# Minibinder variants against Mb2922c

The target was UPF0102 protein Mb2922c from Mycobacterium bovis.

Target sequence: MTTLKTMTRVQLGAMGEALAVDYLTSMGLRILNRNWRCRYGELDVIACDAATRTVVFVEVKTRTGDGYGGLAHAVTERKVRRLRRLAGLWLADQEERWAAVRIDVIGVRVGPKNSGRTPELTHLQGIG

Starting binder: QSLDLDAFFLNFGKITWLRRLPGGKYSYFTIEQSKDNKDKVFVRIVNAEGEIEEIYIPKSELSDKIFQ

Predicted complex (target, then binder):
């Protein structure tokens, strides 16, 4: 019965991020960094599309059945602006130049293990 | 609390909703704003067998369930 135990928020976040990374790589993106941190905050996943030379900054939001509010509430203009600021700090620290920059959000909805509920993923692909 | 899809598409051009299935398969659909009519979205639905259905529907017919 231990397979149905409640996950901590840290464990839940790590599982959601792993699912998001698997999805991103299945879509052909290469992962550049995970959990990059500076004094102003953190970027969850940084990936690139080598063919278009696009760097993609990905915010991952993992949730259970509690606290439904949808991804729309997690992607306010203020949060997008914060992500753009953090993206700029990461870019300033790199020698490589990119042709395009994109902010994406991935929501991962997980259920208890063996509940018959498969993970659901919502990918909000940014315009650029 | 309902989603304002017009405001949403100001920052995001494409939504993919995906359910992972056993064996590395999944079913999903994507939603993009129609280039020809801002009141419509283009929806592409892909089942686990890879079969595709594509439709244009009014934004007003799109359920908030996508974001839940």
């Amino acid at each position: 019965m231990t397979t149905l135990k409640t996950m901590t928020r840290v464990q839940l976040g790590a599982m959601g991020e792993a699912l998001a990374v698997d999805y991103l790589t299945s879509m052909g993106l290469r992962i550049l960094n995970r959990n990059w941190r500076c004094r102003y905050g953190e970027l969850d996943v940084i990936a690139c599309d080598a063919a278009t030379r696009t760097v993609v900054f990905v915010e991952v939001k993992t949730r259970t059945g509690d606290g439904y509010g949808g991804l729309a509430h997690a992607v306010t203009e203020r949060k997008v602006r914060r992500l753009r600021r953090l993206a700029g700090l990461w870019l300033a620290d790199q020698e490589e130049r990119w042709a395009a920059v994109r902010i994406d959000v991935i929501g991962v909805r997980v259920g208890p293990k063996n509940s018959g509920r498969t993970p659901e993923l919502t990918h909000l692909q940014g315009i650029g | 609390q309902s989603l304002d899809l017009d405001a949403f598409f100001l920052n995001f051009g494409k939504i993919t909703w995906l359910r992972r299935l056993p064996g590395g398969k999944y079913s999903y659909f994507t939603i993009e704003q129609s280039k020809d009519n801002k009141d419509k979205v283009f929806v592409r639905i892909v089942n686990a067998e890879g079969e595709i259905e594509e439709i244009y529907i009014p934004k007003s017919e799109l359920s908030d369930k996508i974001f839940q």

Nothing was tested at the bench, and all structures and effects on binding are model predictions.

## The first strand and flanking loops

The first variant combined I15H and L18Y in the binder's first strand. I15 had rested against target L124, while L18 touched target Y23 and L121 and formed a backbone hydrogen bond with L121. Predicted binding was far weaker than for the starting design, which remained the parent. The variant could not be placed reliably, but polar rings may have fitted poorly on this hydrophobic surface.

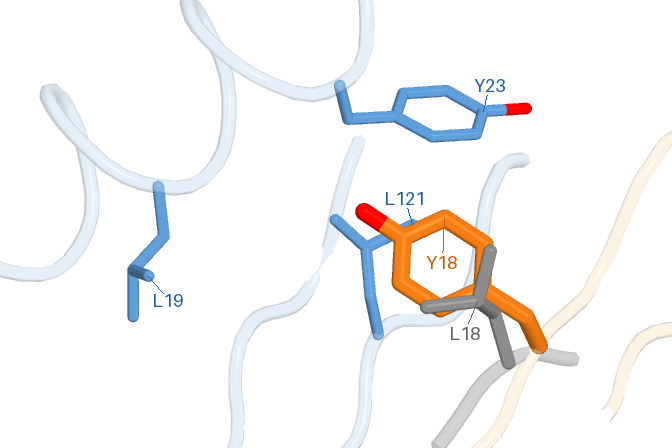
L18Y overlaid on the parent's pose near target L19, Y23 and L121, with the old side chain gray, the new one orange and target residues blue. Dashes in these pictures mark polar contacts in a single prediction; only those that persist from model to model count as bonds in the text.

Next came F12S, R20E and F67N. Binder loop residue F12 had nestled against target V75, V105, L124 and Q125, while R20 and F67 made backbone hydrogen bonds to target T118 and L71, respectively. The variant ranked worse. Its pose was uncertain, and lost hydrophobic contact and the charge reversal were both possible causes.

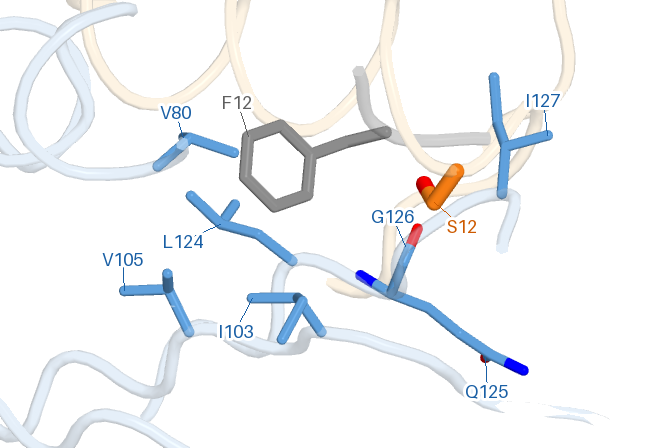
F12S overlaid on the parent's pose near target V105, L124 and Q125.

Q1N, R19P and F67L altered both ends of the binder and its first strand. Q1 had no stable contact, R19 touched target T118 and formed a salt bridge with E120, and F67 bonded to target L71. Together they were predicted to diminish binding. No dependable pose emerged, though proline could not have kept the salt bridge.

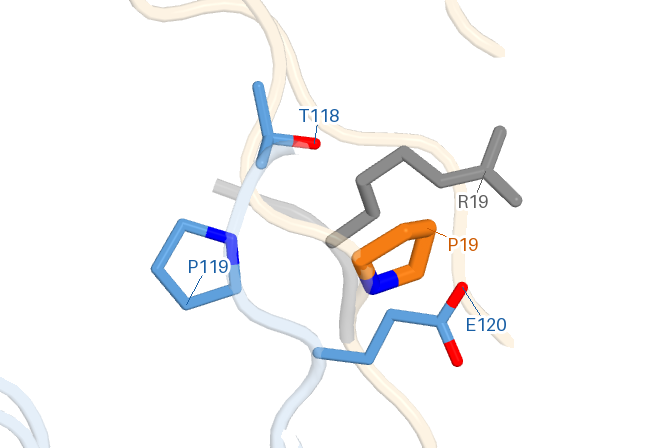
R19P beside target T118, P119 and E120.

F67L was then paired with L18P, replacing residues whose backbones bonded to target L71 and L121, respectively. This variant was predicted to bind more tightly and became the parent. P18 still touched target Y23 and L121 but, lacking an amide hydrogen, lost the backbone bond, and L67 had no lasting contact. Binder R20 gained a salt bridge to target D22, and binder Y26 gained a hydrogen bond to D22 and contact with Y23. The links from binder R19 to target E120 and from binder Q68 to target R63 disappeared. Proline may have settled the strand toward the target's D22 helix, although neither mutation was tried alone.

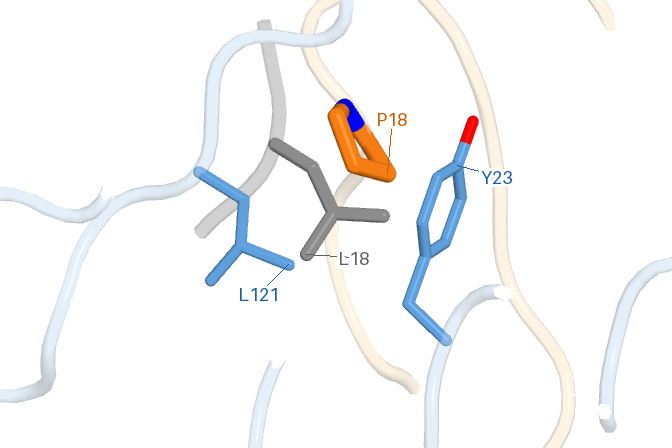
L18P beside target Y23 and L121.

## The second strand and the end of the first helix

F29M in the binder's second strand and N37D in a loop replaced residues with no persistent target contact. Predicted binding was essentially unchanged, and the parent was kept. Neither new residue engaged the target, and the loss of binder F12's contact with target G126 apparently mattered little.

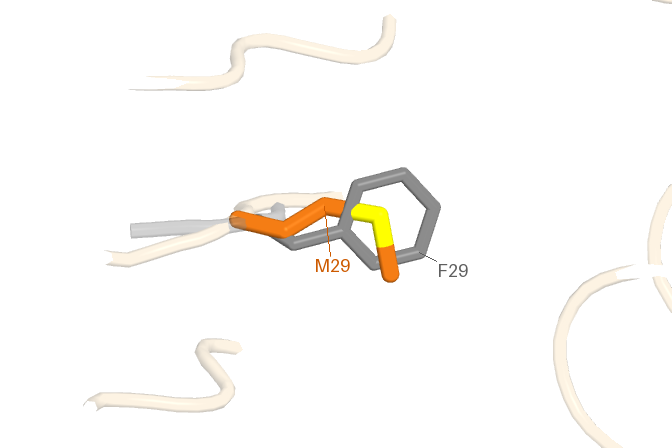
F29M, with no target residue close enough to draw.

L10F and F12T followed. In the binder's first helix, L10 had grazed target E77 and I127, while F12 lay against target V75, V80, V105 and L124 through G126. The pair ranked far worse. The complex was poorly defined, but in this arrangement a small polar threonine would probably have left the valines uncovered.

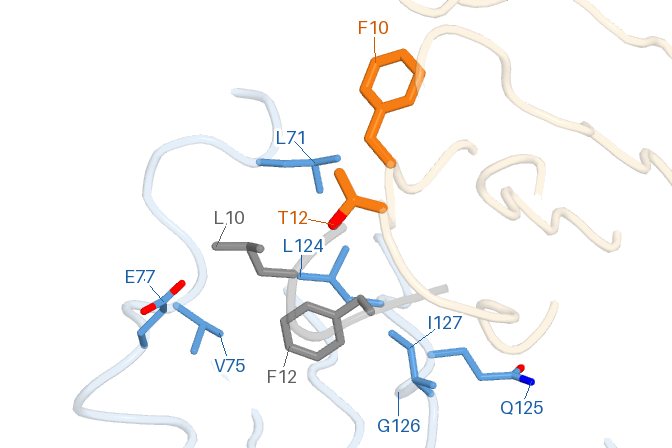
F12T and L10F overlaid on the parent's pose near target V75, E77, L124 and I127.

F12Y changed the same ring and came with T16Y, where the binder's backbone had paired with target H123. Binding was predicted to be much weaker. With no reliable pose, a hydroxyl pushed among the valines and crowding along the strand both remained plausible.

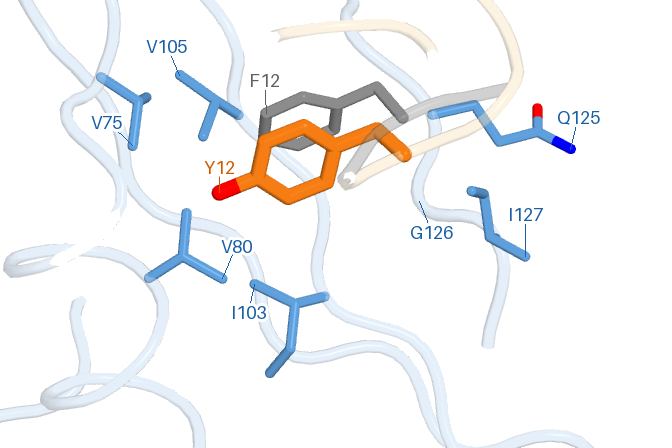
F12Y overlaid on the parent's pose near target V75, V80 and V105.

F12P and P18E replaced the binder's contacts with the target valines and with Y23 and L121, respectively. This variant was predicted to bind far worse and had no convincing placement. Proline may have distorted the loop, and glutamate would have brought charge to a hydrophobic patch.

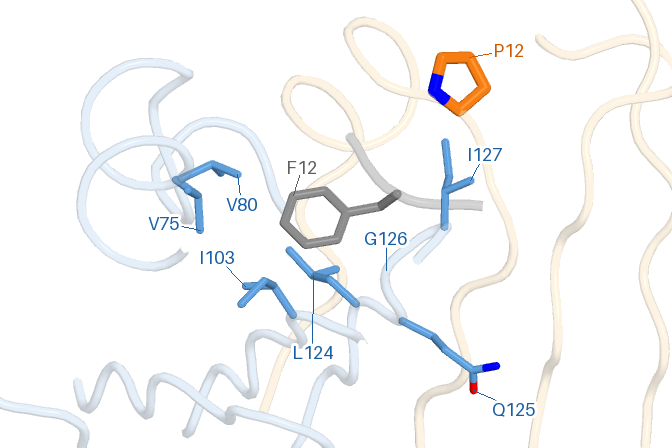
F12P overlaid on the parent's pose near target V75, V80 and L124.

## The sheet and its neighbours

Another variant carried K14M and Y26R. Binder K14 had lain against target Q125 and paired with its backbone, while binder Y26 bonded to target D22 and leaned on Y23 and S26. The mutations were predicted to diminish binding sharply. The pose was unresolved, but arginine may have been a poor substitute for a flat ring against the helix.

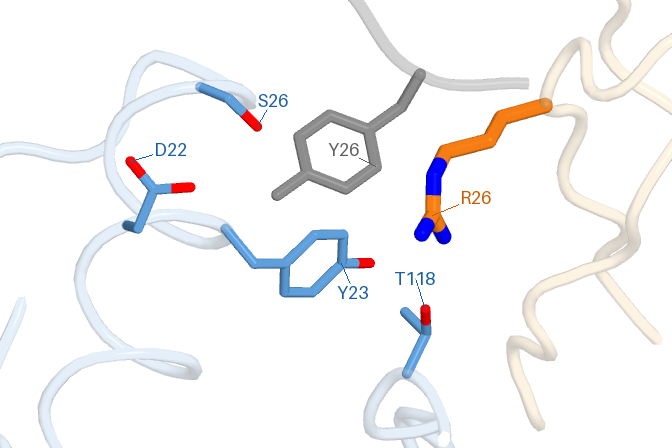
Y26R overlaid on the parent's pose near target D22, Y23 and S26.

L3F, R20Q and Y28R came together. Binder L3 had no regular partner, R20 formed the salt bridge with target D22, and Y28 touched target M27. The result ranked far worse, without a trustworthy pose. Losing the charge pair or the ring against methionine could each have contributed.

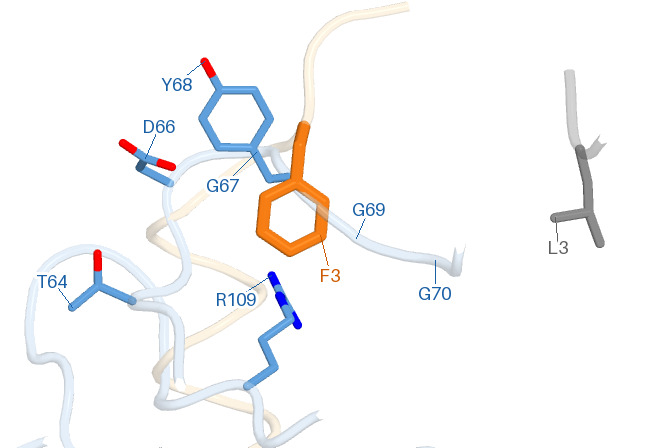
L3F overlaid on the parent's pose near target Y68, G70 and R109.

K14S and T16L changed the binder residues whose backbones paired with target Q125 and H123. Predicted binding was far weaker, and no clear pose formed. Both replacements can make the same backbone bonds, so those bonds did not explain the loss.

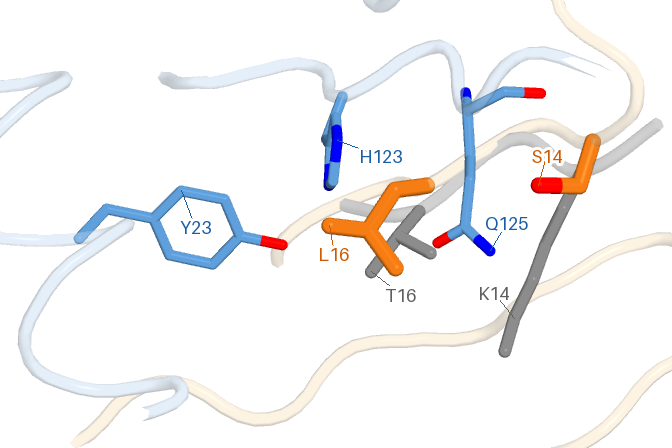
T16L and K14S overlaid on the parent's pose near target Y23, H123 and Q125.

F9Y altered a binder helix residue that had brushed target I127, and R20N replaced the partner of target D22. The variant was predicted to bind much more weakly. Its placement was uncertain, but short, neutral asparagine could not have preserved the salt bridge, a likely cost.

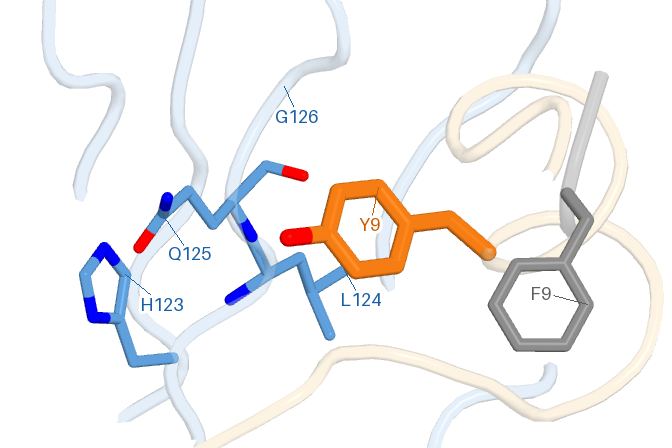
F9Y overlaid on the parent's pose near target H123 through G126.

## The first helix and the N-terminus

A7E, in the binder's first helix, was combined with F29M and N37D. None of the original residues had consistently touched the target. The variant ranked better, and all three mutations were carried forward. Because the other two had been neutral on the same parent, A7E appeared to make the difference. None of the new residues engaged the target either, so the contacts offered no explanation.

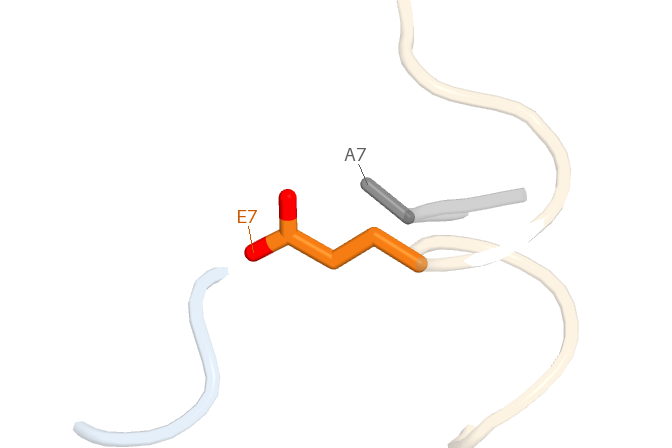
A7E, with no target residue close enough to draw.

F12L and G24D changed two binder loops. F12 had contacted target V75, V80, D104, V105 and L124 through G126, while G24 skimmed target S26. The pair was predicted to boost binding and was kept. The pose shifted, leaving neither new residue in steady contact, and binder N11 lost its hold on target V80, R84 and I127. Instead, binder S2 met target H73, and binder L3 made backbone hydrogen bonds with target A72 and V75. This N-terminal attachment may have compensated for the missing ring in a way that earlier position 12 variants had not.

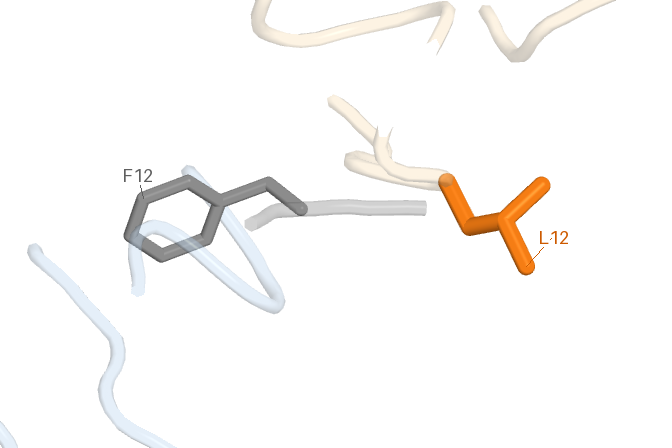
F12L, with the old binder overlaid on the new pose and no target residue close enough to draw.

Q1L and F8M were tried on this new parent. Binder Q1 had lightly touched target V75, T76 and E77, and helix residue F8 sat against target L124, Q125 and I127. Predicted binding was weaker. The binder took a different pose, with L1 free and M8 against target R53, R97, W98 and A99, suggesting that the F8 ring had helped hold the helix at its site.

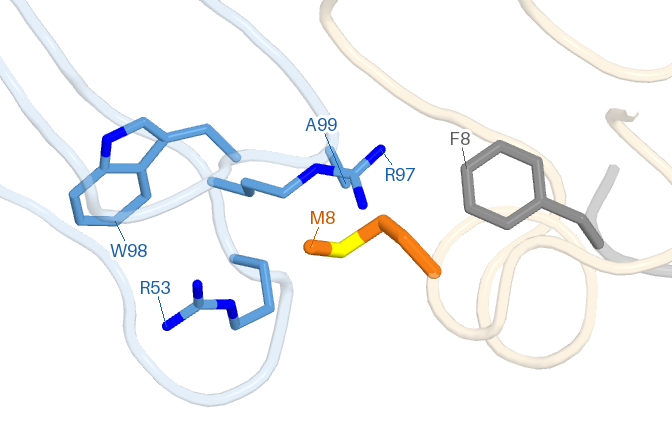
F8M near target R53, R97, W98 and A99, with the old binder overlaid on the new pose.

## The C-terminus and the end of the first strand

L12G removed a binder side chain with no stable contact, while Q68N shortened the last residue, which had a backbone hydrogen bond to target R63. The variant was predicted to bind better and became the parent. G12 only grazed target Q125, and N68 kept the R63 bond. Such similar contacts did not explain the gain, though glycine may have eased strain in the loop.

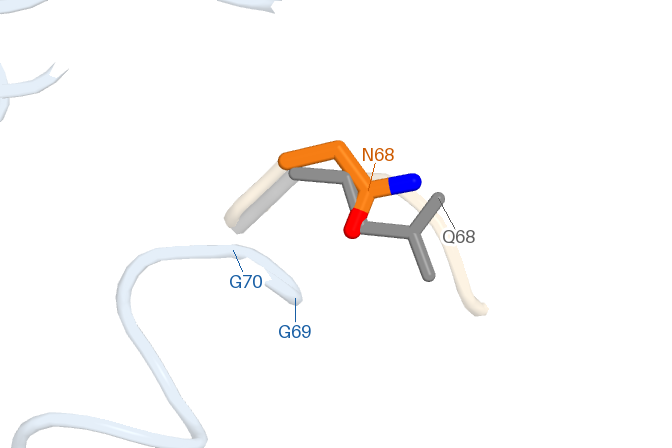
Q68N beside target G69 and G70.

Q1H and L67Q came next. Binder Q1 had skimmed target V75 through E77, and L67 by now bonded to the backbone of target L71 and rested against A72 and L124. This combination ranked worse. H1 kept the light contacts, but Q67 only brushed target G69, G70 and H73. Binder N68 gained a backbone bond to target G70, while binder L3 stopped packing against target V75. Polar glutamine probably could not fill leucine's hydrophobic seat.

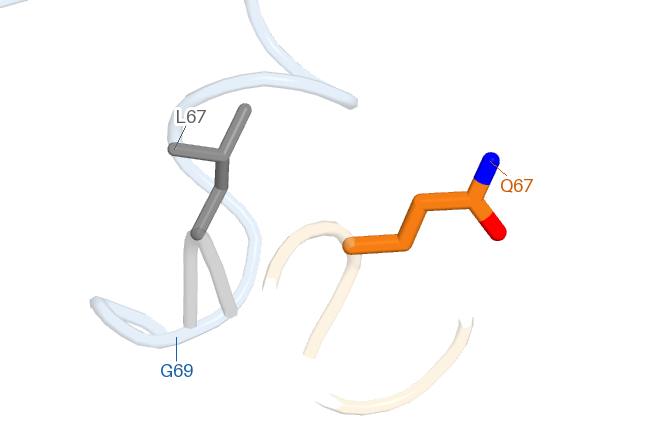
L67Q near target G69, with the old binder overlaid on the new pose.

Q1E changed the same lightly engaged terminus, and P18W replaced the binder proline lying against target Y23 and L121. Far weaker binding was predicted. In a different pose, E1 grazed target M15, while W18 touched target L124 and paired with the backbone of H123 and Q125. Those had been the partners of binder T16 and K14, so the bulky ring may have forced the strand out of register.

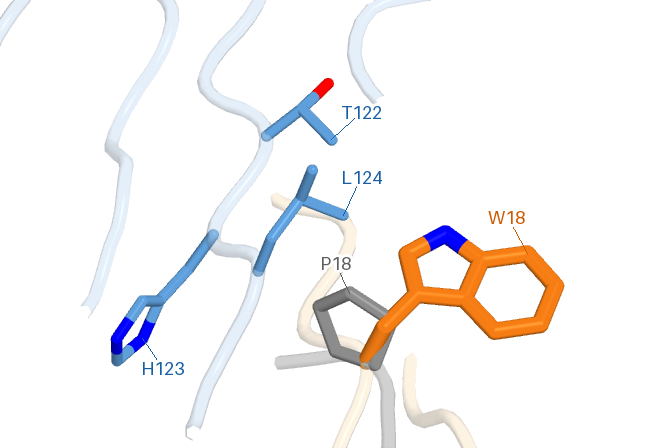
P18W near target T122, H123 and L124, with the old binder overlaid on the new pose.

P18F and R20P replaced that proline and the arginine paired with target D22. The variant was predicted to bind more weakly. F18 touched target Y23 and L121 and restored the L121 backbone bond, while P20 had a backbone bond to target T118 in place of the salt bridge. Binder W17 lost its hydrogen bond to target T122, and binder Y26 and L67 lost contact with target S26 and L124, respectively. The added backbone bonds apparently did not repay these losses.

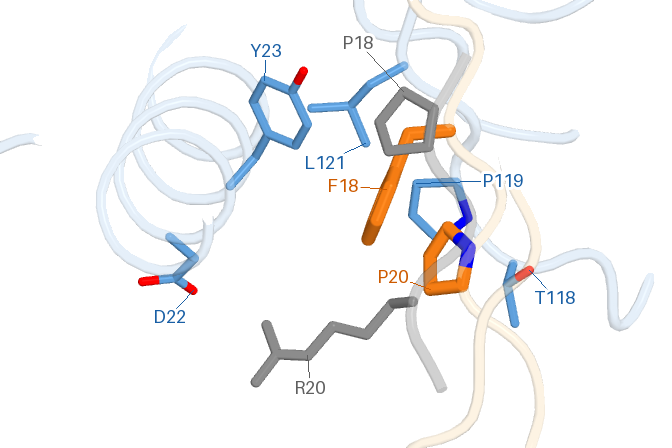
P18F and R20P beside target D22, Y23, T118 and L121.

## The whole interface

The best design carried A7E, F12G (by way of leucine), L18P, G24D, F29M, N37D, F67L and Q68N. It ranked far better than the start, and its interface was predicted with confidence.

Final binder: QSLDLDEFFLNGGKITWPRRLPGDKYSYMTIEQSKDDKDKVFVRIVNAEGEIEEIYIPKSELSDKILN

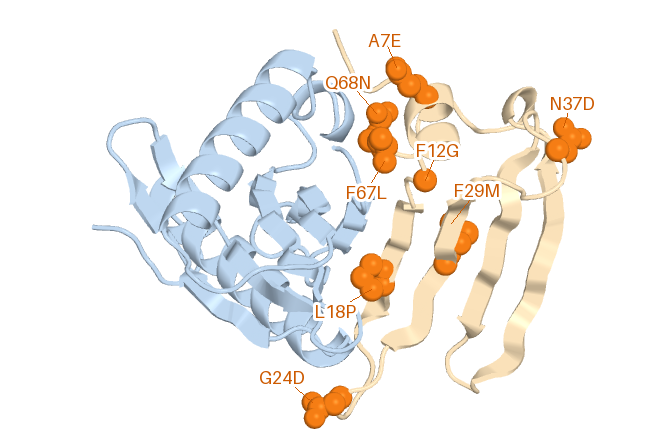
The final complex, with the target pale blue, the binder pale orange and side chains that differ from the start as orange spheres.

The predictions favored a binder strand paired through the backbones of K14 and T16 with target Q125 and H123, with binder W17 bonded to target T122. Around target L124 they favored hydrophobic side chains: binder F8, I15 and L67. At the target helix, the preferred binder set was a compact P18 against Y23, a positive R20 opposite D22 and an aromatic Y26 against Y23 and S26. Backbone bonds secured both ends, from binder L3 to target A72 and V75, and from binder L67 and N68 to target L71 and R63. Once the N-terminus was attached, binder position 12 no longer needed a large side chain.

Since mutations came in groups, the changes to avoid were less certain individually. The predictions disfavored variants that removed binder R20, put an aromatic ring or a negative charge at 18, made 15 or 67 polar, or replaced F8, K14, T16 or Y26.